Q: The target is a nuclease: MSTELESLAERLLHDRVSAAGGLCPKLAPVDAGIPDRLVIWEGRVYLVELKRPGGRVRPIQVAWHNRARQAGVEVVLLSGTVEVATWLDDLGVPPLPPRRRGGGRVRRLCD

The starting nanobody, numbered sequentially, is: DVQLQASGGGSVQAGGSLRLSCVASQNVLNIPSMGWYRQVPGSQRERVALIRLNHATYAGSVEGRFTISRDNAKNSIYLQMNNLKPEDSAVYYCRAYYFGYYWGQGTQVTVSS

Predicted structure:
Amino acid sequence: MSTELESLAERLLHDRVSAAGGLCPKLAPVDAGIPDRLVIWEGRVYLVELKRPGGRVRPIQVAWHNRARQAGVEVVLLSGTVEVATWLDDLGVPPLPPRRRGGGRVRRLCD
Amino acid sequence: DVQLQASGGGSVQAGGSLRLSCVASQNVLNIPSMGWYRQVPGSQRERVALIRLNHATYAGSVEGRFTISRDNAKNSIYLQMNNLKPEDSAVYYCRAYYFGYYWGQGTQVTVSS
């Protein structure tokens, strides 16, 4: 899968959290297995990694996620815009406002 | 991957109670989020209740009547549904997030007047 699809998921995550008043900074990677996205929303902290297309979840990631969760932090690995949107909906982050159209409506969706 | 088995549906009269169960194939302590959704024919699935770590959230229409809980020993979550109303009639689905989203089979709940 192209880096363009991963960038769309990253943009959706960042834009939706930021528009709702949360924080979504990218972390500088230091150690292997640590997610590179932080989400702060309504007093809670979440660690998020965006999954590469076709990538498998490695055992070291599973172990790190489980340890972080046992320490009280939610950690997720999300693939694509649909999983990002689903996760954000679960958190109660409002959807982005509808885009303005330049005076006309879109004829219809691409099939 | 996570496999989910939902059960406990049935028919009750309005005001009655049911308890739904969902058994997971992974240790529920390692599953970041689990929850219940429901669907009537012709509509999209709607969120009913979610449990994440020690935090439960509910749809406004069921708050105060439904309780989601986790039983780590049985690798299960439950939905206790009290004071049931005809509008609660639906197929109920269990969903989990575990490195992806996974759904169980539906269980029918029918509430008659």

A: Every structure and binding change here is computed rather than measured.

Q: Is the predicted effect of mutating the nanobody's leucine 29 to glutamine, asparagine 54 to leucine and glycine 100 to arginine positive, negative, or null?

A: Strongly negative, with no reliable pose. In the parent, here the starting design, Leu29 only grazes target Arg69, Gly100 grazes target Glu83, and Asn54 has no stable contact. Such marginal contacts don't explain the drop.

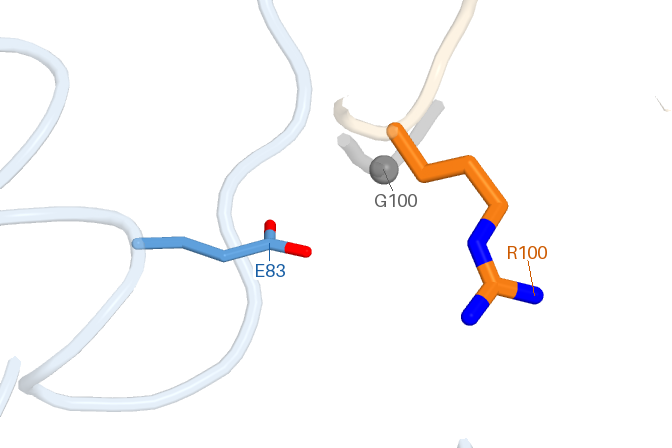
Glycine 100 to arginine near Glu83, with old side chains gray, new ones orange and target residues blue. In every panel, a dashed line is a polar contact in that particular model; the text goes by what most predictions agree on, which may be fewer bonds.

Q: Up, down, or flat: how do asparagine 30 to aspartate, leucine 53 to asparagine and phenylalanine 99 to leucine affect predicted binding?

A: Far down, without a dependable pose. The parent's Asn30 touches target Asn66, its backbone hydrogen-bonding to Arg69, which Leu53 also meets. Phe99, in CDR3, nestles among target Val57, Val62, His65 and Leu77. Leucine may underfill that largely hydrophobic patch, but no mutation is isolated.

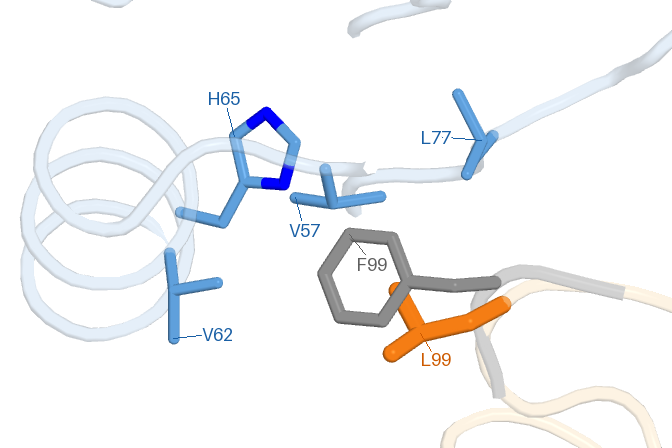
Phenylalanine 99 to leucine beside target Val57, Val62, His65 and Leu77.

Q: What happens to predicted binding with arginine 95 to methionine?

A: It gets much weaker, and placement becomes uncertain. Arg95, at the base of CDR3, forms a salt bridge with target Asp90. Methionine is long but uncharged, so the charge probably matters.

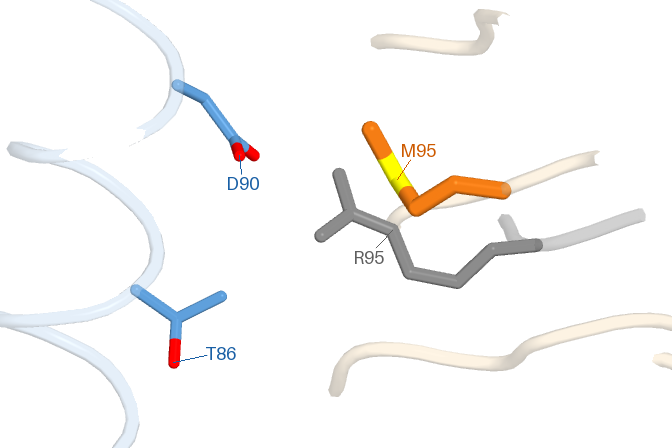
Arginine 95 to methionine near target Thr86 and Asp90.

Q: Are proline 32 to alanine, leucine 53 to isoleucine and glycine 100 to arginine positive, negative, or null for predicted affinity?

A: Null, so the parent stays. Ala32 keeps proline's contact with target Arg69, Ile53 extends from Arg69 to Gly72, Val73 and Glu74, and Arg100 merely brushes Glu83. The nanobody's Asn30 adds a hydrogen bond to target Gln70. Gains and costs may cancel.

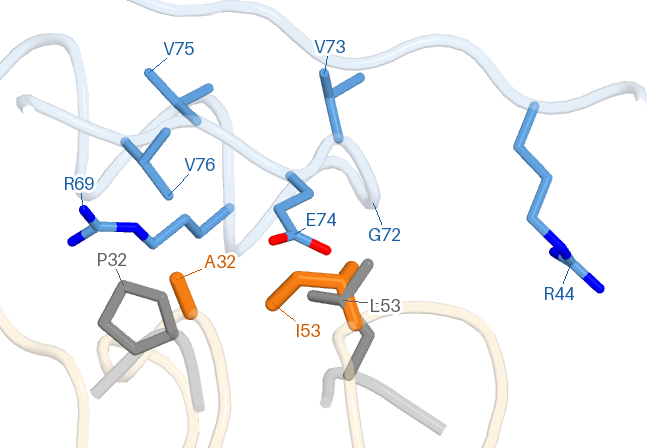
Leucine 53 to isoleucine and proline 32 to alanine around target Arg69, Gly72 and Glu74.

Q: Does glycine 100 to arginine alone send predicted binding up, down, or flat?

A: Sharply down, with no convincing pose. Arginine might seem to suit nearby target Glu83, but replacing glycine also restricts CDR3's backbone. The previous trial tolerates it, so the cost apparently depends on accompanying residues.

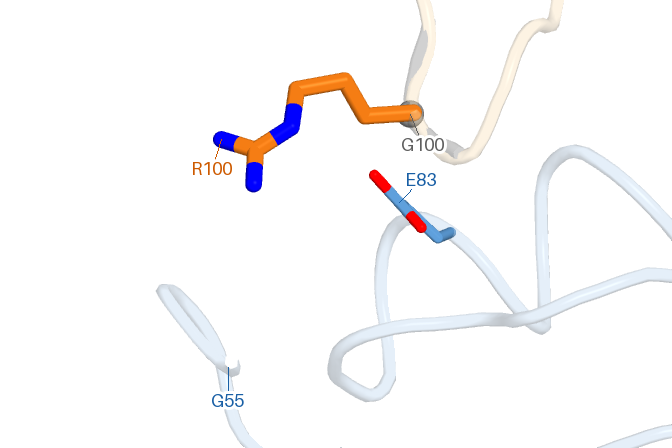
Glycine 100 to arginine with target Gly55 and Glu83.

Q: What do proline 32 to leucine, tyrosine 97 to phenylalanine and phenylalanine 99 to leucine do to modelled binding?

A: It weakens greatly, leaving no settled pose. The parent's Pro32 rests on target Arg69, while Tyr97 covers Val76 and Leu78 and hydrogen-bonds to Leu77's backbone. Phenylalanine lacks tyrosine's hydroxyl, and position 99 again loses its ring. Any of these could contribute.

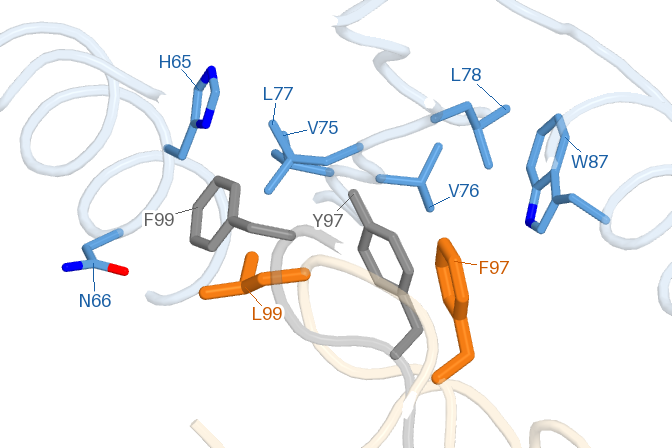
Tyrosine 97 to phenylalanine and phenylalanine 99 to leucine near target His65, Val76, Leu77 and Leu78.

Q: Positive, negative, or null: what is predicted for proline 32 to aspartate, serine 33 to histidine and tyrosine 101 to aspartate?

A: Strongly negative, with no trustworthy placement. Pro32 touches target Arg69, and Ser33 has no lasting contact. Tyr101 lies against target Glu83 and Thr86 and hydrogen-bonds to Trp87's backbone. Aspartate there puts like charge near Glu83, one plausible cause.

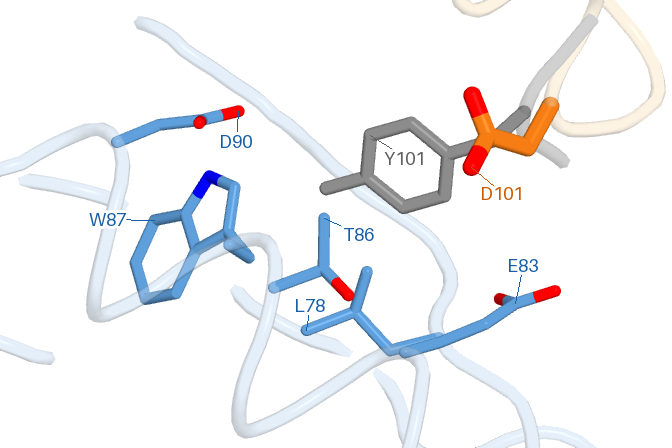
Tyrosine 101 to aspartate, overlaid on the parent's pose, near target Glu83, Thr86 and Trp87.

Q: Is predicted binding up, down, or flat with leucine 53 to isoleucine alone?

A: Up, and this becomes the parent. Leucine in this CDR2 position meets only target Arg69, whereas isoleucine also reaches Gly72 and Glu74. The nanobody's Pro32 gains contact with Glu74, and its Asn54 hydrogen-bonds to Gly72's backbone. Branching nearer the backbone seems to fit this target loop better.

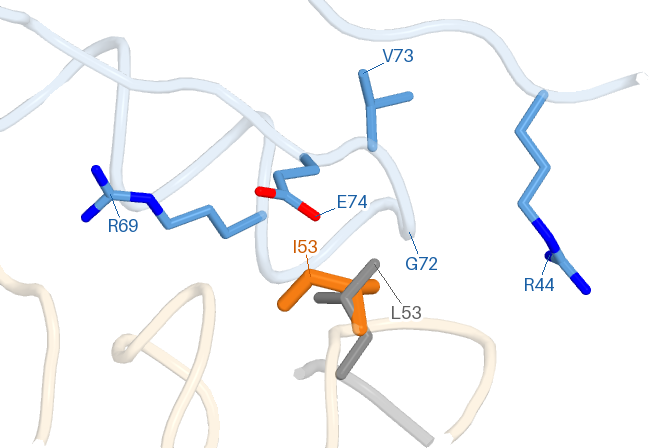
Leucine 53 to isoleucine beside target Arg69, Gly72 and Glu74.

Q: How does predicted binding respond to proline 32 to alanine, asparagine 54 to leucine and glycine 100 to arginine?

A: It falls steeply, and the pose is unresolved. The parent's Pro32 touches target Arg69, Glu74 and Val76, Asn54 bonds to Gly72, and Gly100 skims Glu83. Shrinking proline and removing asparagine's amide could loosen that grip, though arginine may also contribute.

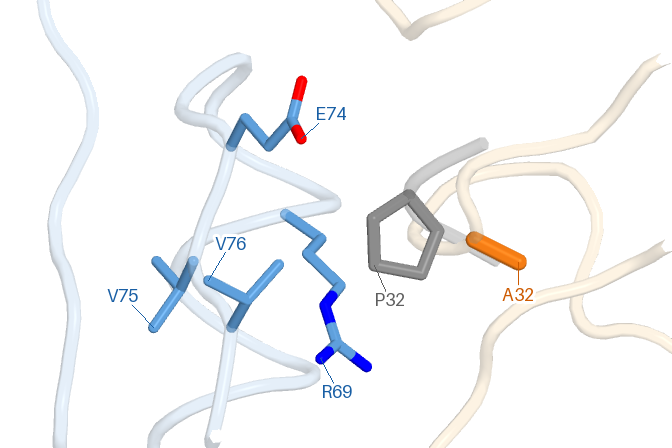
Proline 32 to alanine, overlaid on the parent's pose, near target Arg69, Glu74 and Val76.

Q: Is the computed effect of proline 32 to alanine, tyrosine 97 to histidine and glycine 100 to arginine positive, negative, or null?

A: Positive, and all three carry forward. His97 keeps target Val76 and the hydrogen bond to Leu77's backbone, but gives up Leu78. Ala32 touches the target more lightly than proline, and Arg100 only brushes target Gly54, Ser79 and Glu83. These contacts don't explain the gain, and histidine isn't tested alone.

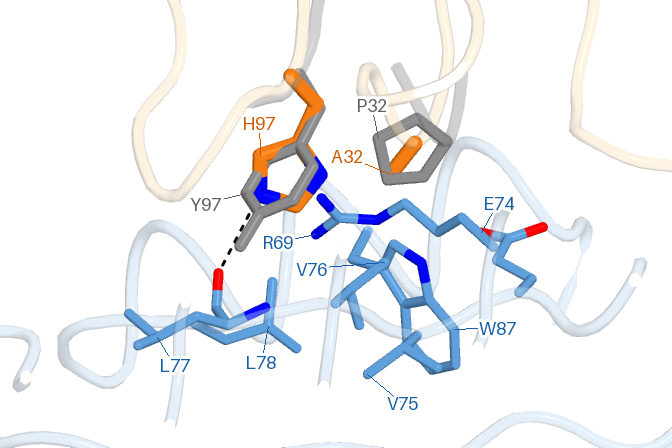
Tyrosine 97 to histidine and proline 32 to alanine near target Glu74, Val76 and Leu77.

Q: Up, down, or flat for modelled binding: asparagine 54 to leucine, histidine 55 to glycine and alanine 56 to isoleucine?

A: Flat, so none is kept. Leu54 trades the bond to target Gly72 for contact with Arg44, Tyr46 and Glu74, its backbone hydrogen-bonding to Arg44 and Glu74. Gly55 loses histidine's packing and hydrogen bond with Arg44, and position 56 stays uninvolved. The exchange looks even.

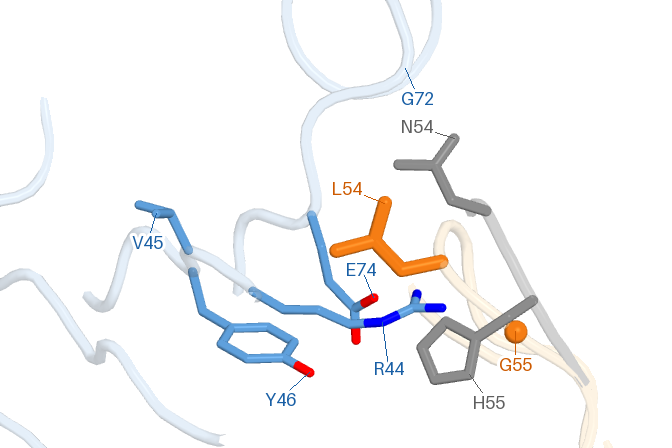
Asparagine 54 to leucine and histidine 55 to glycine near target Arg44, Tyr46 and Glu74.

Q: What happens to predicted binding with only asparagine 54 to leucine?

A: It's roughly unchanged, and the parent stands. Leu54 leans on target Gly72 and Glu74, replacing the hydrogen bond to Gly72 with a backbone bond to Glu74. Neighboring CDR2 residues add contacts, but the nanobody's Arg47 and Arg52 lose salt bridges to target Asp90 and Glu74, respectively, perhaps offsetting them.

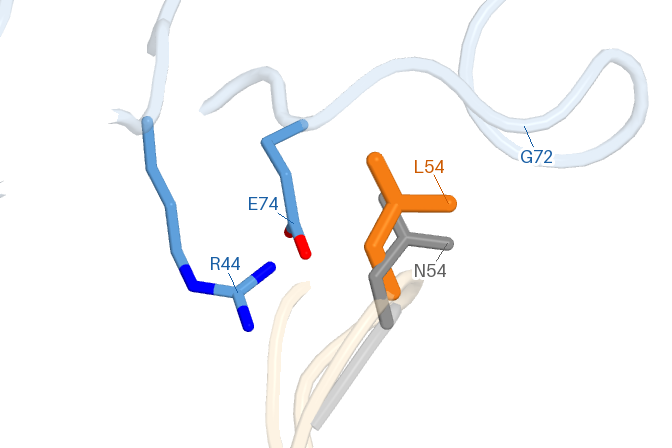
Asparagine 54 to leucine beside target Arg44, Gly72 and Glu74.

Q: Are leucine 29 to glutamine, asparagine 54 to leucine and histidine 55 to glycine positive, negative, or null for expected affinity?

A: Positive, giving a new parent. Leu54 swaps its Gly72 bond for packing against target Arg44 and Glu74, while Gly55 lets go of Arg44. Gln29, like leucine, only skims target Arg69 and Gln70. The nanobody's Tyr98 gains hydrogen bonds to target Asn66 and Arg69. These may outweigh its Tyr37 losing a bond to target Asp90 and its Arg52 nearing the like-charged Arg44.

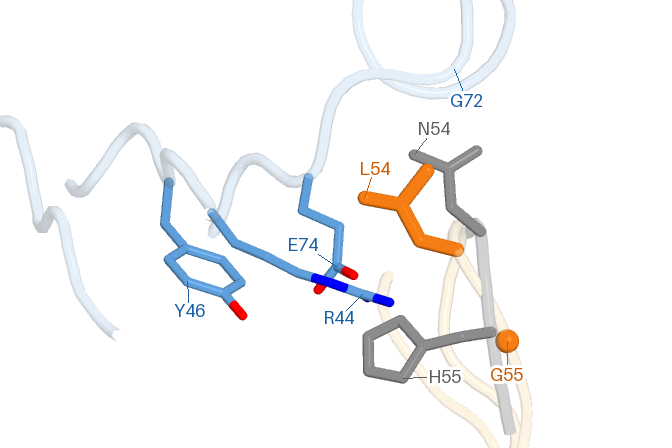
Asparagine 54 to leucine and histidine 55 to glycine around target Arg44, Gly72 and Glu74.

Q: Do isoleucine 53 to leucine, phenylalanine 99 to lysine and tyrosine 101 to tryptophan leave predicted binding up, down, or flat?

A: Far down, with no credible pose. Leucine undoes the closer fit at target Gly72 and Glu74, lysine brings charge to the patch around Val57, Val62 and Leu77, and tryptophan may crowd Glu83 and Thr86. Their shares can't be separated.

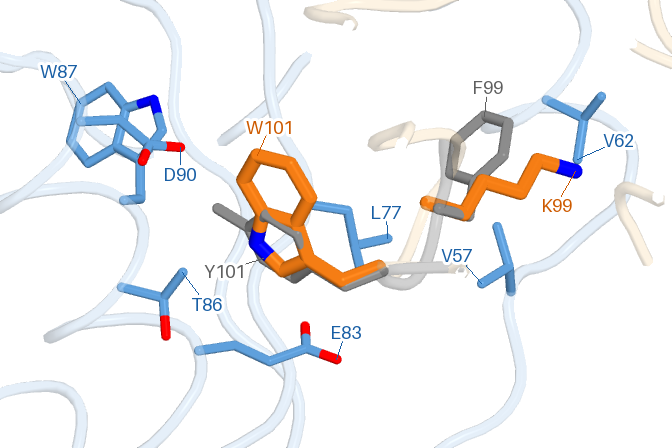
Phenylalanine 99 to lysine and tyrosine 101 to tryptophan, overlaid on the parent's pose, near target Val62, Leu77 and Thr86.

Q: What does glutamine 29 to leucine do to predicted binding?

A: It gets weaker, so glutamine stays. Either residue, in CDR1, hardly touches the target. With leucine, the nanobody's Tyr37 regains target Asp90, but its Arg47 loses the salt bridge there and its Tyr98 loses both hydrogen bonds. Glutamine probably helps indirectly, through how the loops sit.

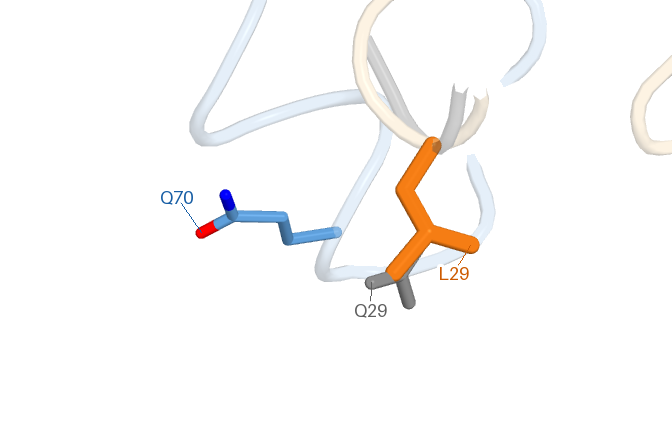
Glutamine 29 to leucine near target Gln70.

Q: Is the prediction positive, negative, or null for isoleucine 31 to glutamate, leucine 50 to methionine and tyrosine 101 to arginine?

A: Strongly negative, without a reliable pose. The parent's Ile31 grazes target Arg69, and Leu50 rests on Asp90. Arginine could complement Glu83 but removes Tyr101's ring from beside Thr86. That loss, or charging position 31, may be responsible.

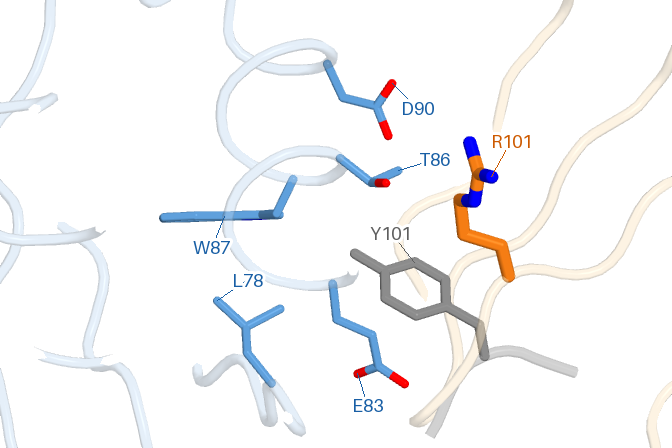
Tyrosine 101 to arginine near target Glu83, Thr86 and Trp87.

Q: Which design comes out best?

A: The one carrying Gln29, Ala32, Ile53, Leu54, Gly55, His97 and Arg100. It has a confidently modelled interface and is predicted to bind far better than the start: DVQLQASGGGSVQAGGSLRLSCVASQNVQNIASMGWYRQVPGSQRERVALIRILGATYAGSVEGRFTISRDNAKNSIYLQMNNLKPEDSAVYYCRAHYFRYYWGQGTQVTVSS

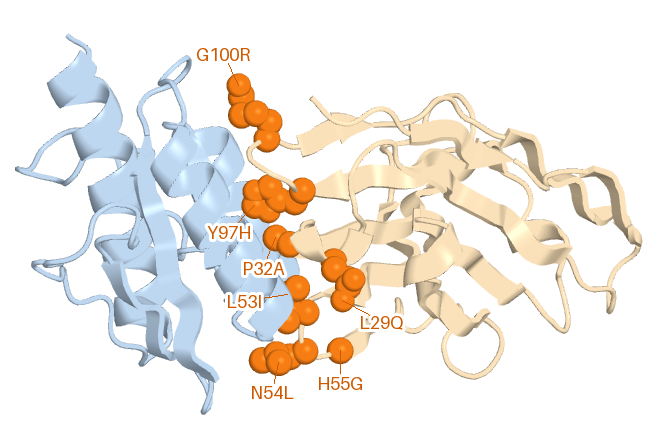
The final complex, target pale blue and nanobody pale orange, with mutated side chains as orange spheres.

Q: What does this target want from a binder?

A: The predictions favor a CDR3 with positive Arg95 against target Asp90, His97 hydrogen-bonding to Leu77's backbone, aromatic Phe99 in the hydrophobic patch, and Tyr101 against Glu83 and Thr86. They also favor branched Ile53 at target Gly72 and Glu74, and polar Gln29, which appears to support Tyr98's bonds to target Asn66 and Arg69. The nanobody's Arg47 and Arg52 add salt bridges to target Asp90 and Glu74.

Avoid removing the charge at 95, and be wary of replacing Phe99 or Tyr101: every such variant fares much worse, though always alongside other mutations. Arg100 pairs with target Glu83 in the final model yet is damaging alone in the starting design, so the predictions favor it only in certain combinations.